User: What is the target, and where does the binder sit on it?

Expert: It is a nucleoside-diphosphate-sugar epimerase from Lacticaseibacillus, possibly just one domain, and the binder is a nanobody. All structures and binding outcomes here are computer predictions, not measurements.

User: These are the sequences, each numbered sequentially rather than by an antibody scheme.

Target: MKILVIGASGRVGQDLVQDLQAQGDYVVAASRHPQNLGDESLIIDLHAEVPALTTKLRGFDAVYFTAGSRGKDTIGTDLDGAIKTMQAAEAAGVHRYIMLSAAFALDRSKWNAPGIQSIKDYYIAKHYADVYLTQNTKLAYTILQPGTLVEAAATGTTTFAPEAGKNAIADVADVLAKLAHAGNTVGKVIIMHDGKTPIADAVAQV

Starting nanobody: QVQLVESGGGLVQAEGSLRLSCLVSGDIFAEAVLGWYRQAPGKQREFVARITKDGNTLYADSVRGRFTISKDNSKKTLYLQMGSLQPEDTAVYYCRLITKNSYWGQGTQVTVSS

Predicted complex (target, then binder):
Amino acid sequence: MKILVIGASGRVGQDLVQDLQAQGDYVVAASRHPQNLGDESLIIDLHAEVPALTTKLRGFDAVYFTAGSRGKDTIGTDLDGAIKTMQAAEAAGVHRYIMLSAAFALDRSKWNAPGIQSIKDYYIAKHYADVYLTQNTKLAYTILQPGTLVEAAATGTTTFAPEAGKNAIADVADVLAKLAHAGNTVGKVIIMHDGKTPIADAVAQV
Amino acid sequence: QVQLVESGGGLVQAEGSLRLSCLVSGDIFAEAVLGWYRQAPGKQREFVARITKDGNTLYADSVRGRFTISKDNSKKTLYLQMGSLQPEDTAVYYCRLITKNSYWGQGTQVTVSS
Repeated sequence: MKILVIGASGRVGQDLVQDLQAQGDYVVAASRHPQNLGDESLIIDLHAEVPALTTKLRGFDAVYFTAGSRGKDTIGTDLDGAIKTMQAAEAAGVHRYIMLSAAFALDRSKWNAPGIQSIKDYYIAKHYADVYLTQNTKLAYTILQPGTLVEAAATGTTTFAPEAGKNAIADVADVLAKLAHAGNTVGKVIIMHDGKTPIADAVAQV
Repeated sequence: QVQLVESGGGLVQAEGSLRLSCLVSGDIFAEAVLGWYRQAPGKQREFVARITKDGNTLYADSVRGRFTISKDNSKKTLYLQMGSLQPEDTAVYYCRLITKNSYWGQGTQVTVSS
């Protein structure tokens, strides 16, 4: 597949680009600045208007959105940037759209947890990006909602369940990379955390 | 601990042929996606060709029909057969081994004279 990764320079994005290439996909790594990532680099500004983003998104089989601002531009990048790329994907004729979100972004009853309260603006942004994707687009989407991201060694394992937990960044990227080729995940929202199920098996059982 | 060593570059006339080789040390060769990339002076690195562990190939449009990627798992060697060479093919050619980590060779110069 020819795949665009938006947010390719981030921690998850870098691992995702390499995992997709290892599966044999042709990967265009998109970011604000030229990168030596993927098979090809593409400069994307998430503050651009939808027509300009549409031009950048033409010709891809799938688009990943893994961009995040780490709290520095939550509205412009994490919320509006996500939604504009969904709109641009539809306008460009790209049907497969895979979103990196956060555990319980679509379930406000879980937001009292101190970890979520400490980053509530991020959760608000991801909530409405997830709502827009599921309710206001015709994209063949998958939303991955991992728990806390940690700098730990890859385990190769996971659990898909609506429970709190943590994830090694490399395991999140591993799951994401498999989603593009997993037709059973179209139209699904997946909450993941650390666990004992091999990632390939977990993805296959969705 | 993984090392990639390219060879077979050189000077060739237009319409000529070259065969590049990439010897890979380490046990991960057979399971990896393997590729060739090139970088002309003043340009960004560009994709040339790729082969998966199952033997599926992909080529850049600029080389399709002229270049053939192949591998020999027993010799841990990746090949690029380049035919109908043109001056635009002049570049440093890099082999790449792709797993969860990415490994690059040092590069070999290919120069196509008109």

What forms the site?

Expert: The target offers a helix carrying Gln18, Gln21, Ala22 and Gln23, a turn at Gly24 and Asp25, Tyr26 on a strand, and a loop with Asn36 and Asp39. Each mutant is compared with the template, the best design so far.

User: What does Val33Ala + Asn56Ser do to the nanobody?

Expert: Predicted binding is greatly improved, and this becomes the template. CDR1 residue 33 still rests against target Ala22, while CDR2 residue 56 makes no lasting contact either way. The binder's Phe47 now also meets target Asp39, and its Arg50 meets Gln21. A smaller residue 33 may allow closer seating, but neither mutation is isolated.

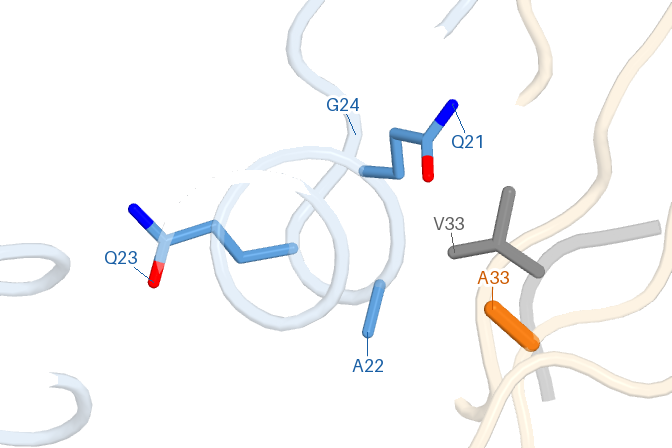
Val33Ala near target Gln21 to Gly24, with the old side chain gray, the new one orange and the target blue. The close-ups each come from a single predicted structure, whose polar contacts are dashed; the description keeps to bonds found in a majority of the models.

User: And Arg50Gly?

Expert: It is expected to be a much weaker binder. Arg50, in CDR2, lies against target Gln21, hydrogen-bonds to the Asp25 backbone and forms a salt bridge with Asp39. Glycine has no side chain for these jobs, and the nanobody cannot be placed reliably.

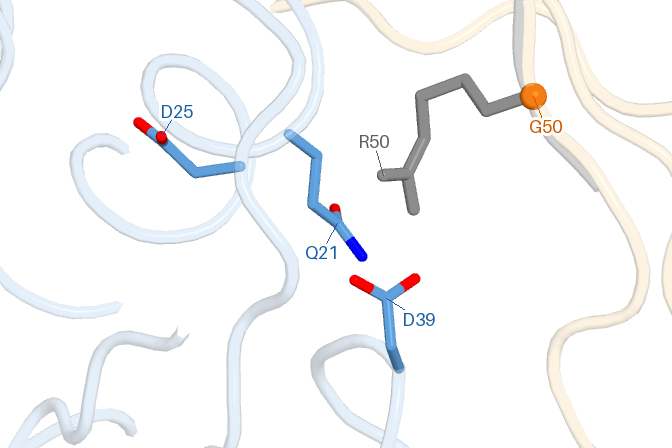
Arg50Gly, overlaid on the template's pose, with target Gln21, Asp25 and Asp39.

User: What about Leu58Asn?

Expert: The modelled interface deteriorates sharply, leaving the binding position uncertain. Leu58, in CDR2, sits against target Tyr26, and polar asparagine is probably a poor partner for that aromatic ring.

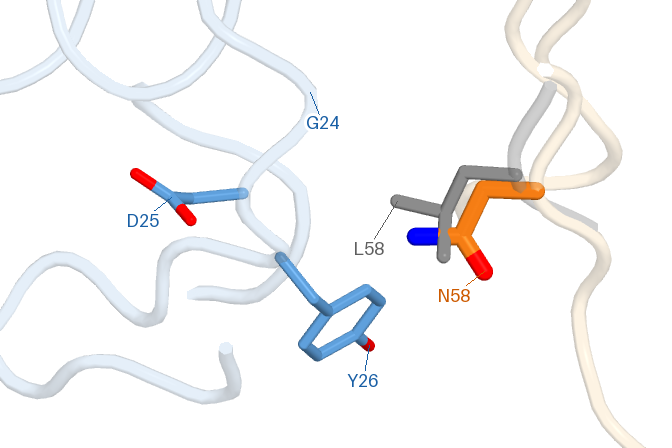
Leu58Asn beside target Gly24, Asp25 and Tyr26.

User: How does Arg96Tyr + Thr99Ile + Ser102Asn fare in CDR3?

Expert: It is predicted to bind worse. Residue 96 loses its hydrogen bond to target Gln21, residue 102 loses its bond to Gln18, and residue 99 no longer grazes Gln18. The binder's Lys100 also lets go of Gln18 and Asp19. A new bond from framework Arg45 to the target's Gly38 backbone apparently cannot compensate.

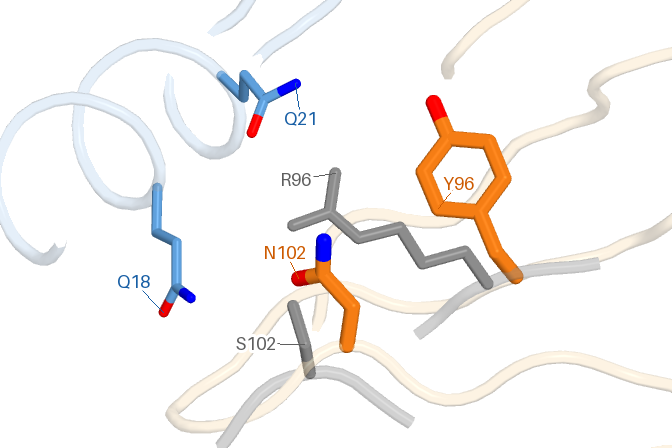
Arg96Tyr and Ser102Asn with target Gln18 and Gln21.

User: And Leu58His + Thr99His + Lys100Leu?

Expert: Predicted binding is greatly reduced, with no dependable placement. The mutations replace the leucine against target Tyr26, a threonine brushing Gln18, and the lysine paired with Asp19. Leucine cannot form that salt bridge, though any of the three could contribute.

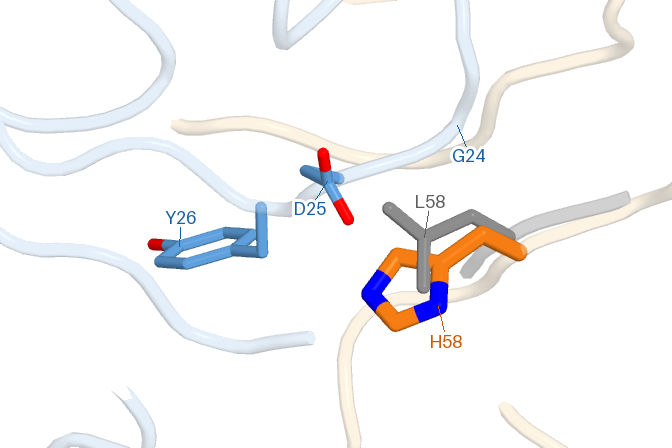
Leu58His near target Gly24, Asp25 and Tyr26.

User: What happens with Ala33Val + Asn101His + Ser102Asp?

Expert: The combination is predicted to be very harmful, and no clear binding arrangement emerges. In the template, Ala33 meets target Ala22, Asn101 skims Gln18 and Ser102 hydrogen-bonds to it. Extra bulk at 33 or negative charge near an acidic surface could be responsible.

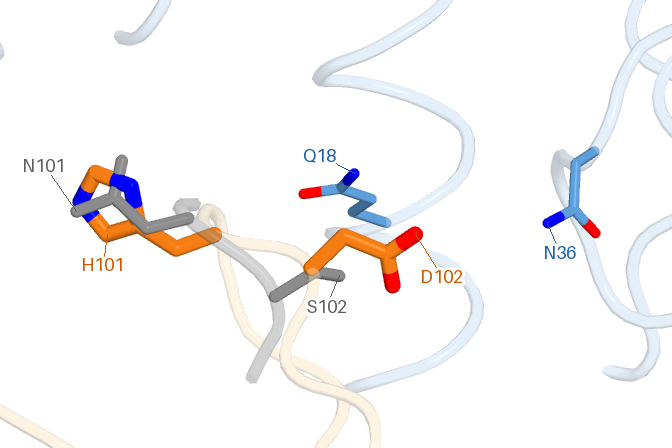
Ser102Asp and Asn101His with target Gln18 and Asn36.

User: How about Arg96Ile + Ile98Val + Ser102Thr?

Expert: This is expected to be a weaker binder. Isoleucine at 96 cannot hydrogen-bond to target Gln21, and CDR3 residue 98 shifts from Gln21 and Ala22 to Gln18. Thr102 keeps a hydroxyl and the bond to Gln18, but Lys100 loses its backbone bond there. The link from binder Arg45 to target Gly38 appears again.

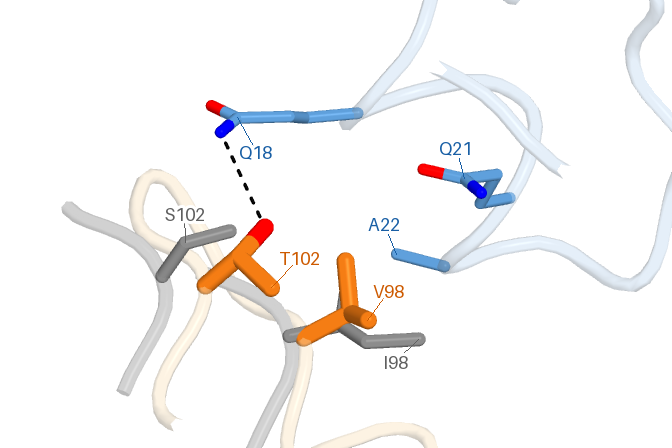
Ile98Val and Ser102Thr with target Gln18, Gln21 and Ala22.

User: And Ile98Asn alone?

Expert: It is predicted to bind far worse. Isoleucine covers target Gln21 and Ala22, whereas asparagine retains only Ala22. This face of the helix seems to prefer a sizeable nonpolar partner.

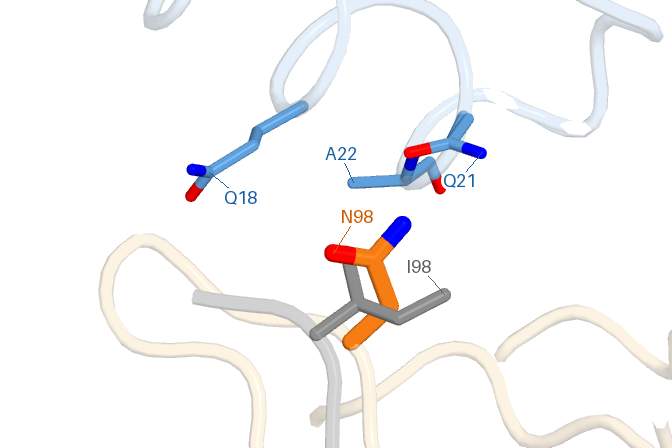
Ile98Asn against target Gln18, Gln21 and Ala22.

User: What does Arg50Phe + Asn101Glu do?

Expert: The modelled interface deteriorates badly, and the nanobody's position becomes unclear. Phenylalanine has bulk but neither the charge for target Asp39 nor a donor for the Asp25 backbone. Residue 101 only grazes Gln18 beforehand, though its new negative charge may also matter.

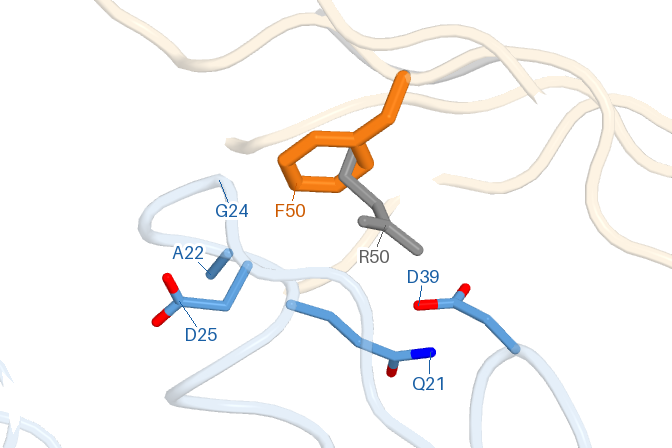
Arg50Phe, overlaid on the template's pose, with target Gln21, Ala22, Gly24, Asp25 and Asp39.

User: What about Leu58Tyr?

Expert: Predicted binding drops steeply, without a trustworthy arrangement. Tyrosine could in principle stack on target Tyr26, where leucine sits. Together with the asparagine result, this suggests that the spot needs leucine's shape as well as its nonpolar character.

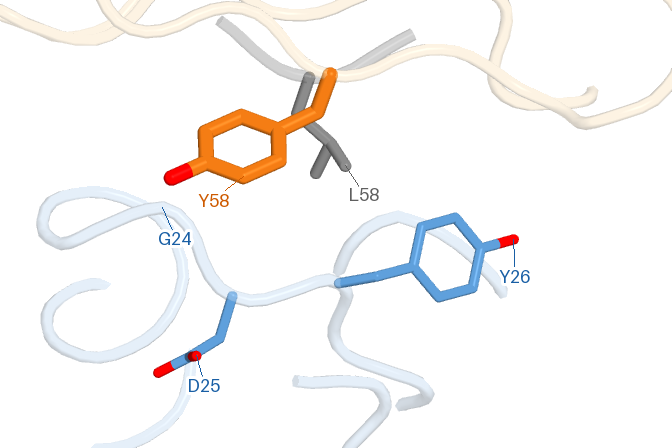
Leu58Tyr beside target Gly24, Asp25 and Tyr26.

User: And Arg50Ser + Thr99Ile?

Expert: A much weaker binder is expected, with no settled orientation. Serine is uncharged and probably too short to span target Gln21, Asp25 and Asp39. Thr99 has only a glancing contact with Gln18 to lose.

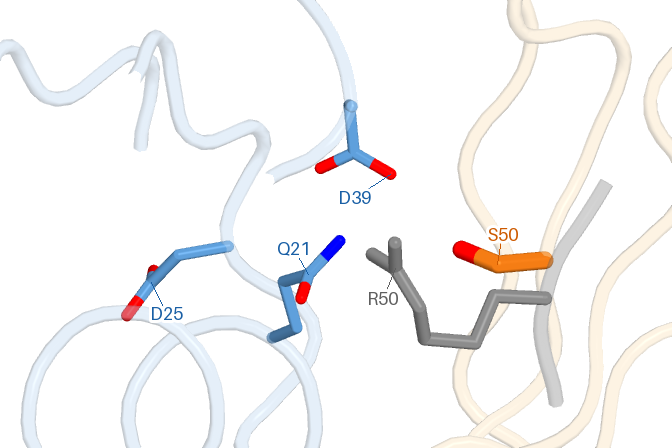
Arg50Ser with target Gln21, Asp25 and Asp39.

User: How does Arg50Gln + Thr52Val + Thr99Ala do?

Expert: Predicted binding is strongly reduced, and the placement is unreliable. Glutamine can donate hydrogen bonds but cannot form the salt bridge to target Asp39. The mutant also removes hydroxyls from CDR2 Thr52, which skirts Ala22 to Gly24, and from Thr99 near Gln18, so the cause may be shared.

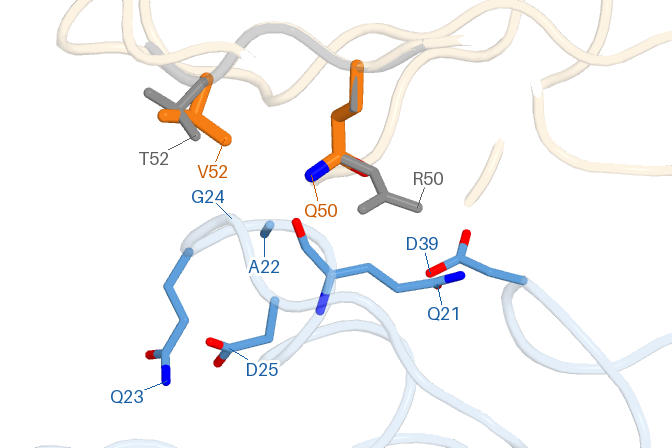
Arg50Gln and Thr52Val, overlaid on the template's pose, with target Gln21 to Asp25 and Asp39.

User: What about Ala33Val + Ile98Val + Ser102Asn?

Expert: It is predicted to bind much worse. Val33 still meets target Ala22, but Val98 moves to Gln18, and Asn102 leaves Gln18 to brush Asn36 and Leu37. The binder's Arg96 trades Gln21 for the Gly38 backbone, and Lys100 loses Asp19. CDR3 appears to slip along the site.

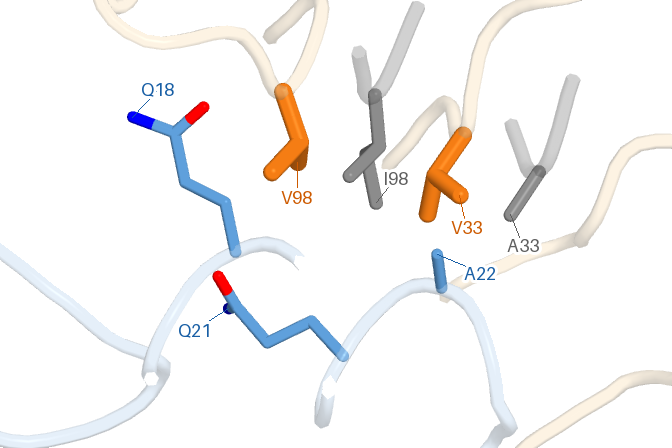
Ile98Val and Ala33Val with target Gln18, Gln21 and Ala22.

User: And Thr99Ser?

Expert: It is predicted to be helpful and becomes the template. Threonine grazes target Gln18, while serine, one methyl group smaller, makes no lasting contact. The contacts do not explain the gain.

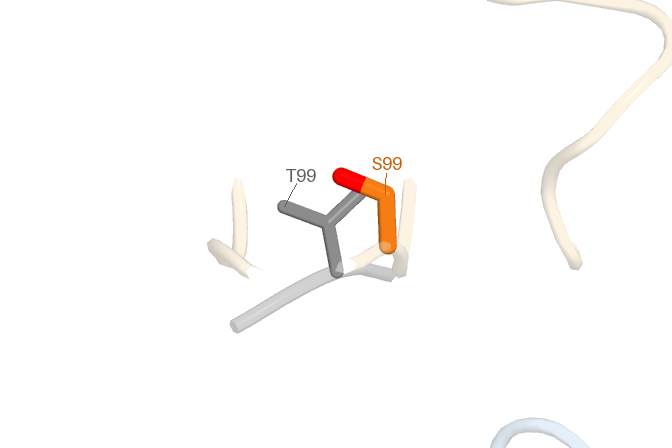
Thr99Ser, with no target residue near enough to draw.

User: What does Arg50Lys + Thr52Ser do?

Expert: The modelled interface deteriorates severely, leaving no convincing placement. Lysine keeps the positive charge but lacks arginine's broad, flat tip, which may be needed to engage target Asp25 and Asp39 together. Trimming Thr52 beside Ala22 to Gly24 could also contribute.

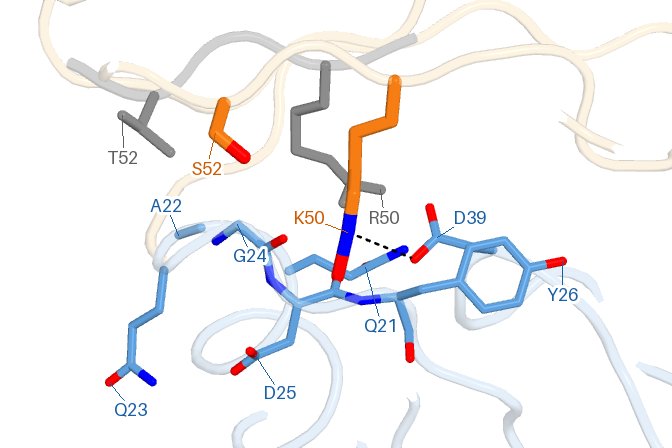
Arg50Lys and Thr52Ser with target Gln21 to Tyr26 and Asp39.

User: And Arg50Val + Leu58Arg?

Expert: This pair is predicted to be very harmful, and the binding position is unresolved. Valine cannot make the polar links to target Asp25 and Asp39, and a charged residue replaces the leucine on Tyr26. Arginine at 58 apparently cannot stand in for arginine at 50.

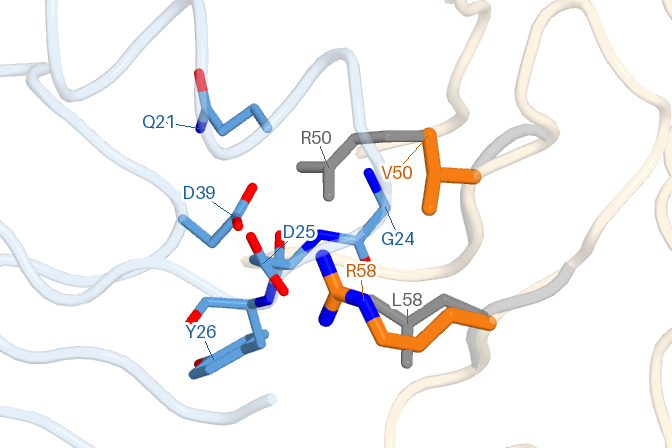
Leu58Arg and Arg50Val, overlaid on the template's pose, with target Gln21, Gly24 to Tyr26 and Asp39.

User: How about Leu34Val + Asp54Glu + Asn101Arg?

Expert: Predicted binding is improved, so this becomes the template. Residues 34 in CDR1 and 54 in CDR2 have no lasting target contact before or after, and residue 101 still just skims Gln18. Arg50 gains a hydrogen bond to the target's Gln21 backbone. Added positive charge may suit this acidic surface, but no single mutation can be credited.

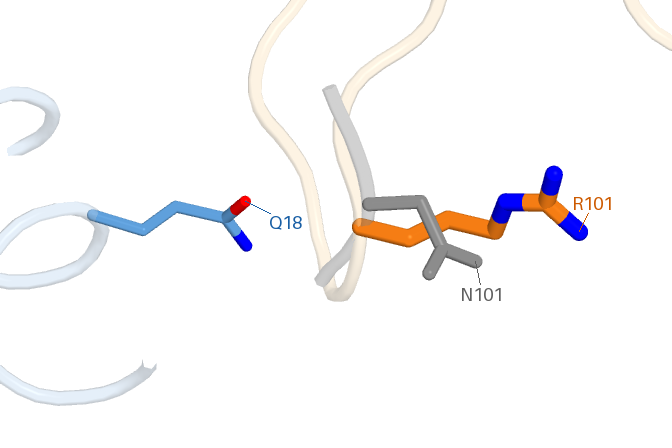
Asn101Arg near target Gln18.

User: Which design is best overall?

Expert: That one, carrying Val33Ala + Leu34Val + Asp54Glu + Asn56Ser + Thr99Ser + Asn101Arg. It is predicted to bind far better than the start, with a confidently modelled interface.

Final nanobody: QVQLVESGGGLVQAEGSLRLSCLVSGDIFAEAAVGWYRQAPGKQREFVARITKEGSTLYADSVRGRFTISKDNSKKTLYLQMGSLQPEDTAVYYCRLISKRSYWGQGTQVTVSS

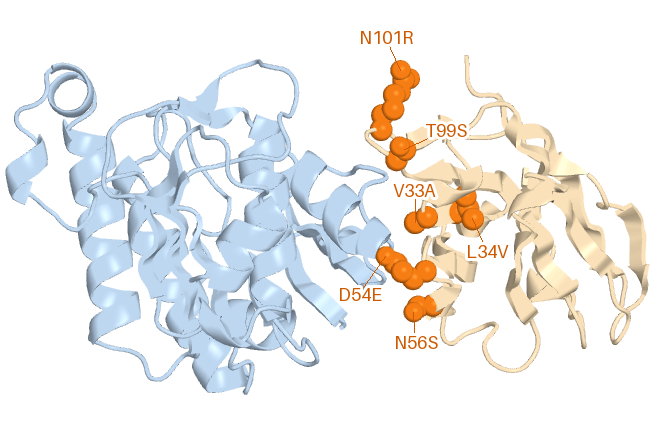
The final complex, with the target pale blue, the binder pale orange and side chains that differ from the start as orange spheres.

User: So what does this target want from a binder?

Expert: The predictions favor arginine at 50, linking target Asp39 to the Gln21 and Asp25 backbones, and leucine at 58 against Tyr26. Framework Tyr37 hydrogen-bonds to Asp39 and Phe47 meets Tyr26 and Asp39, though neither is varied here.

Along the target helix, they favor nonpolar Ile98, which ends up against Gln18, and serine over threonine at 99. With less certainty, since these change only in combinations, they favor a small residue at 33 facing Ala22, Arg96 bonding to Gln21, and Lys100 and Ser102 holding Gln18.

They argue against replacing Arg50, putting polar or aromatic residues at 58, making 98 polar, or loosening CDR3's hydrogen bonds to the helix. The predicted gains come from changes around the main contacts, with Arg50 and Leu58 left in place.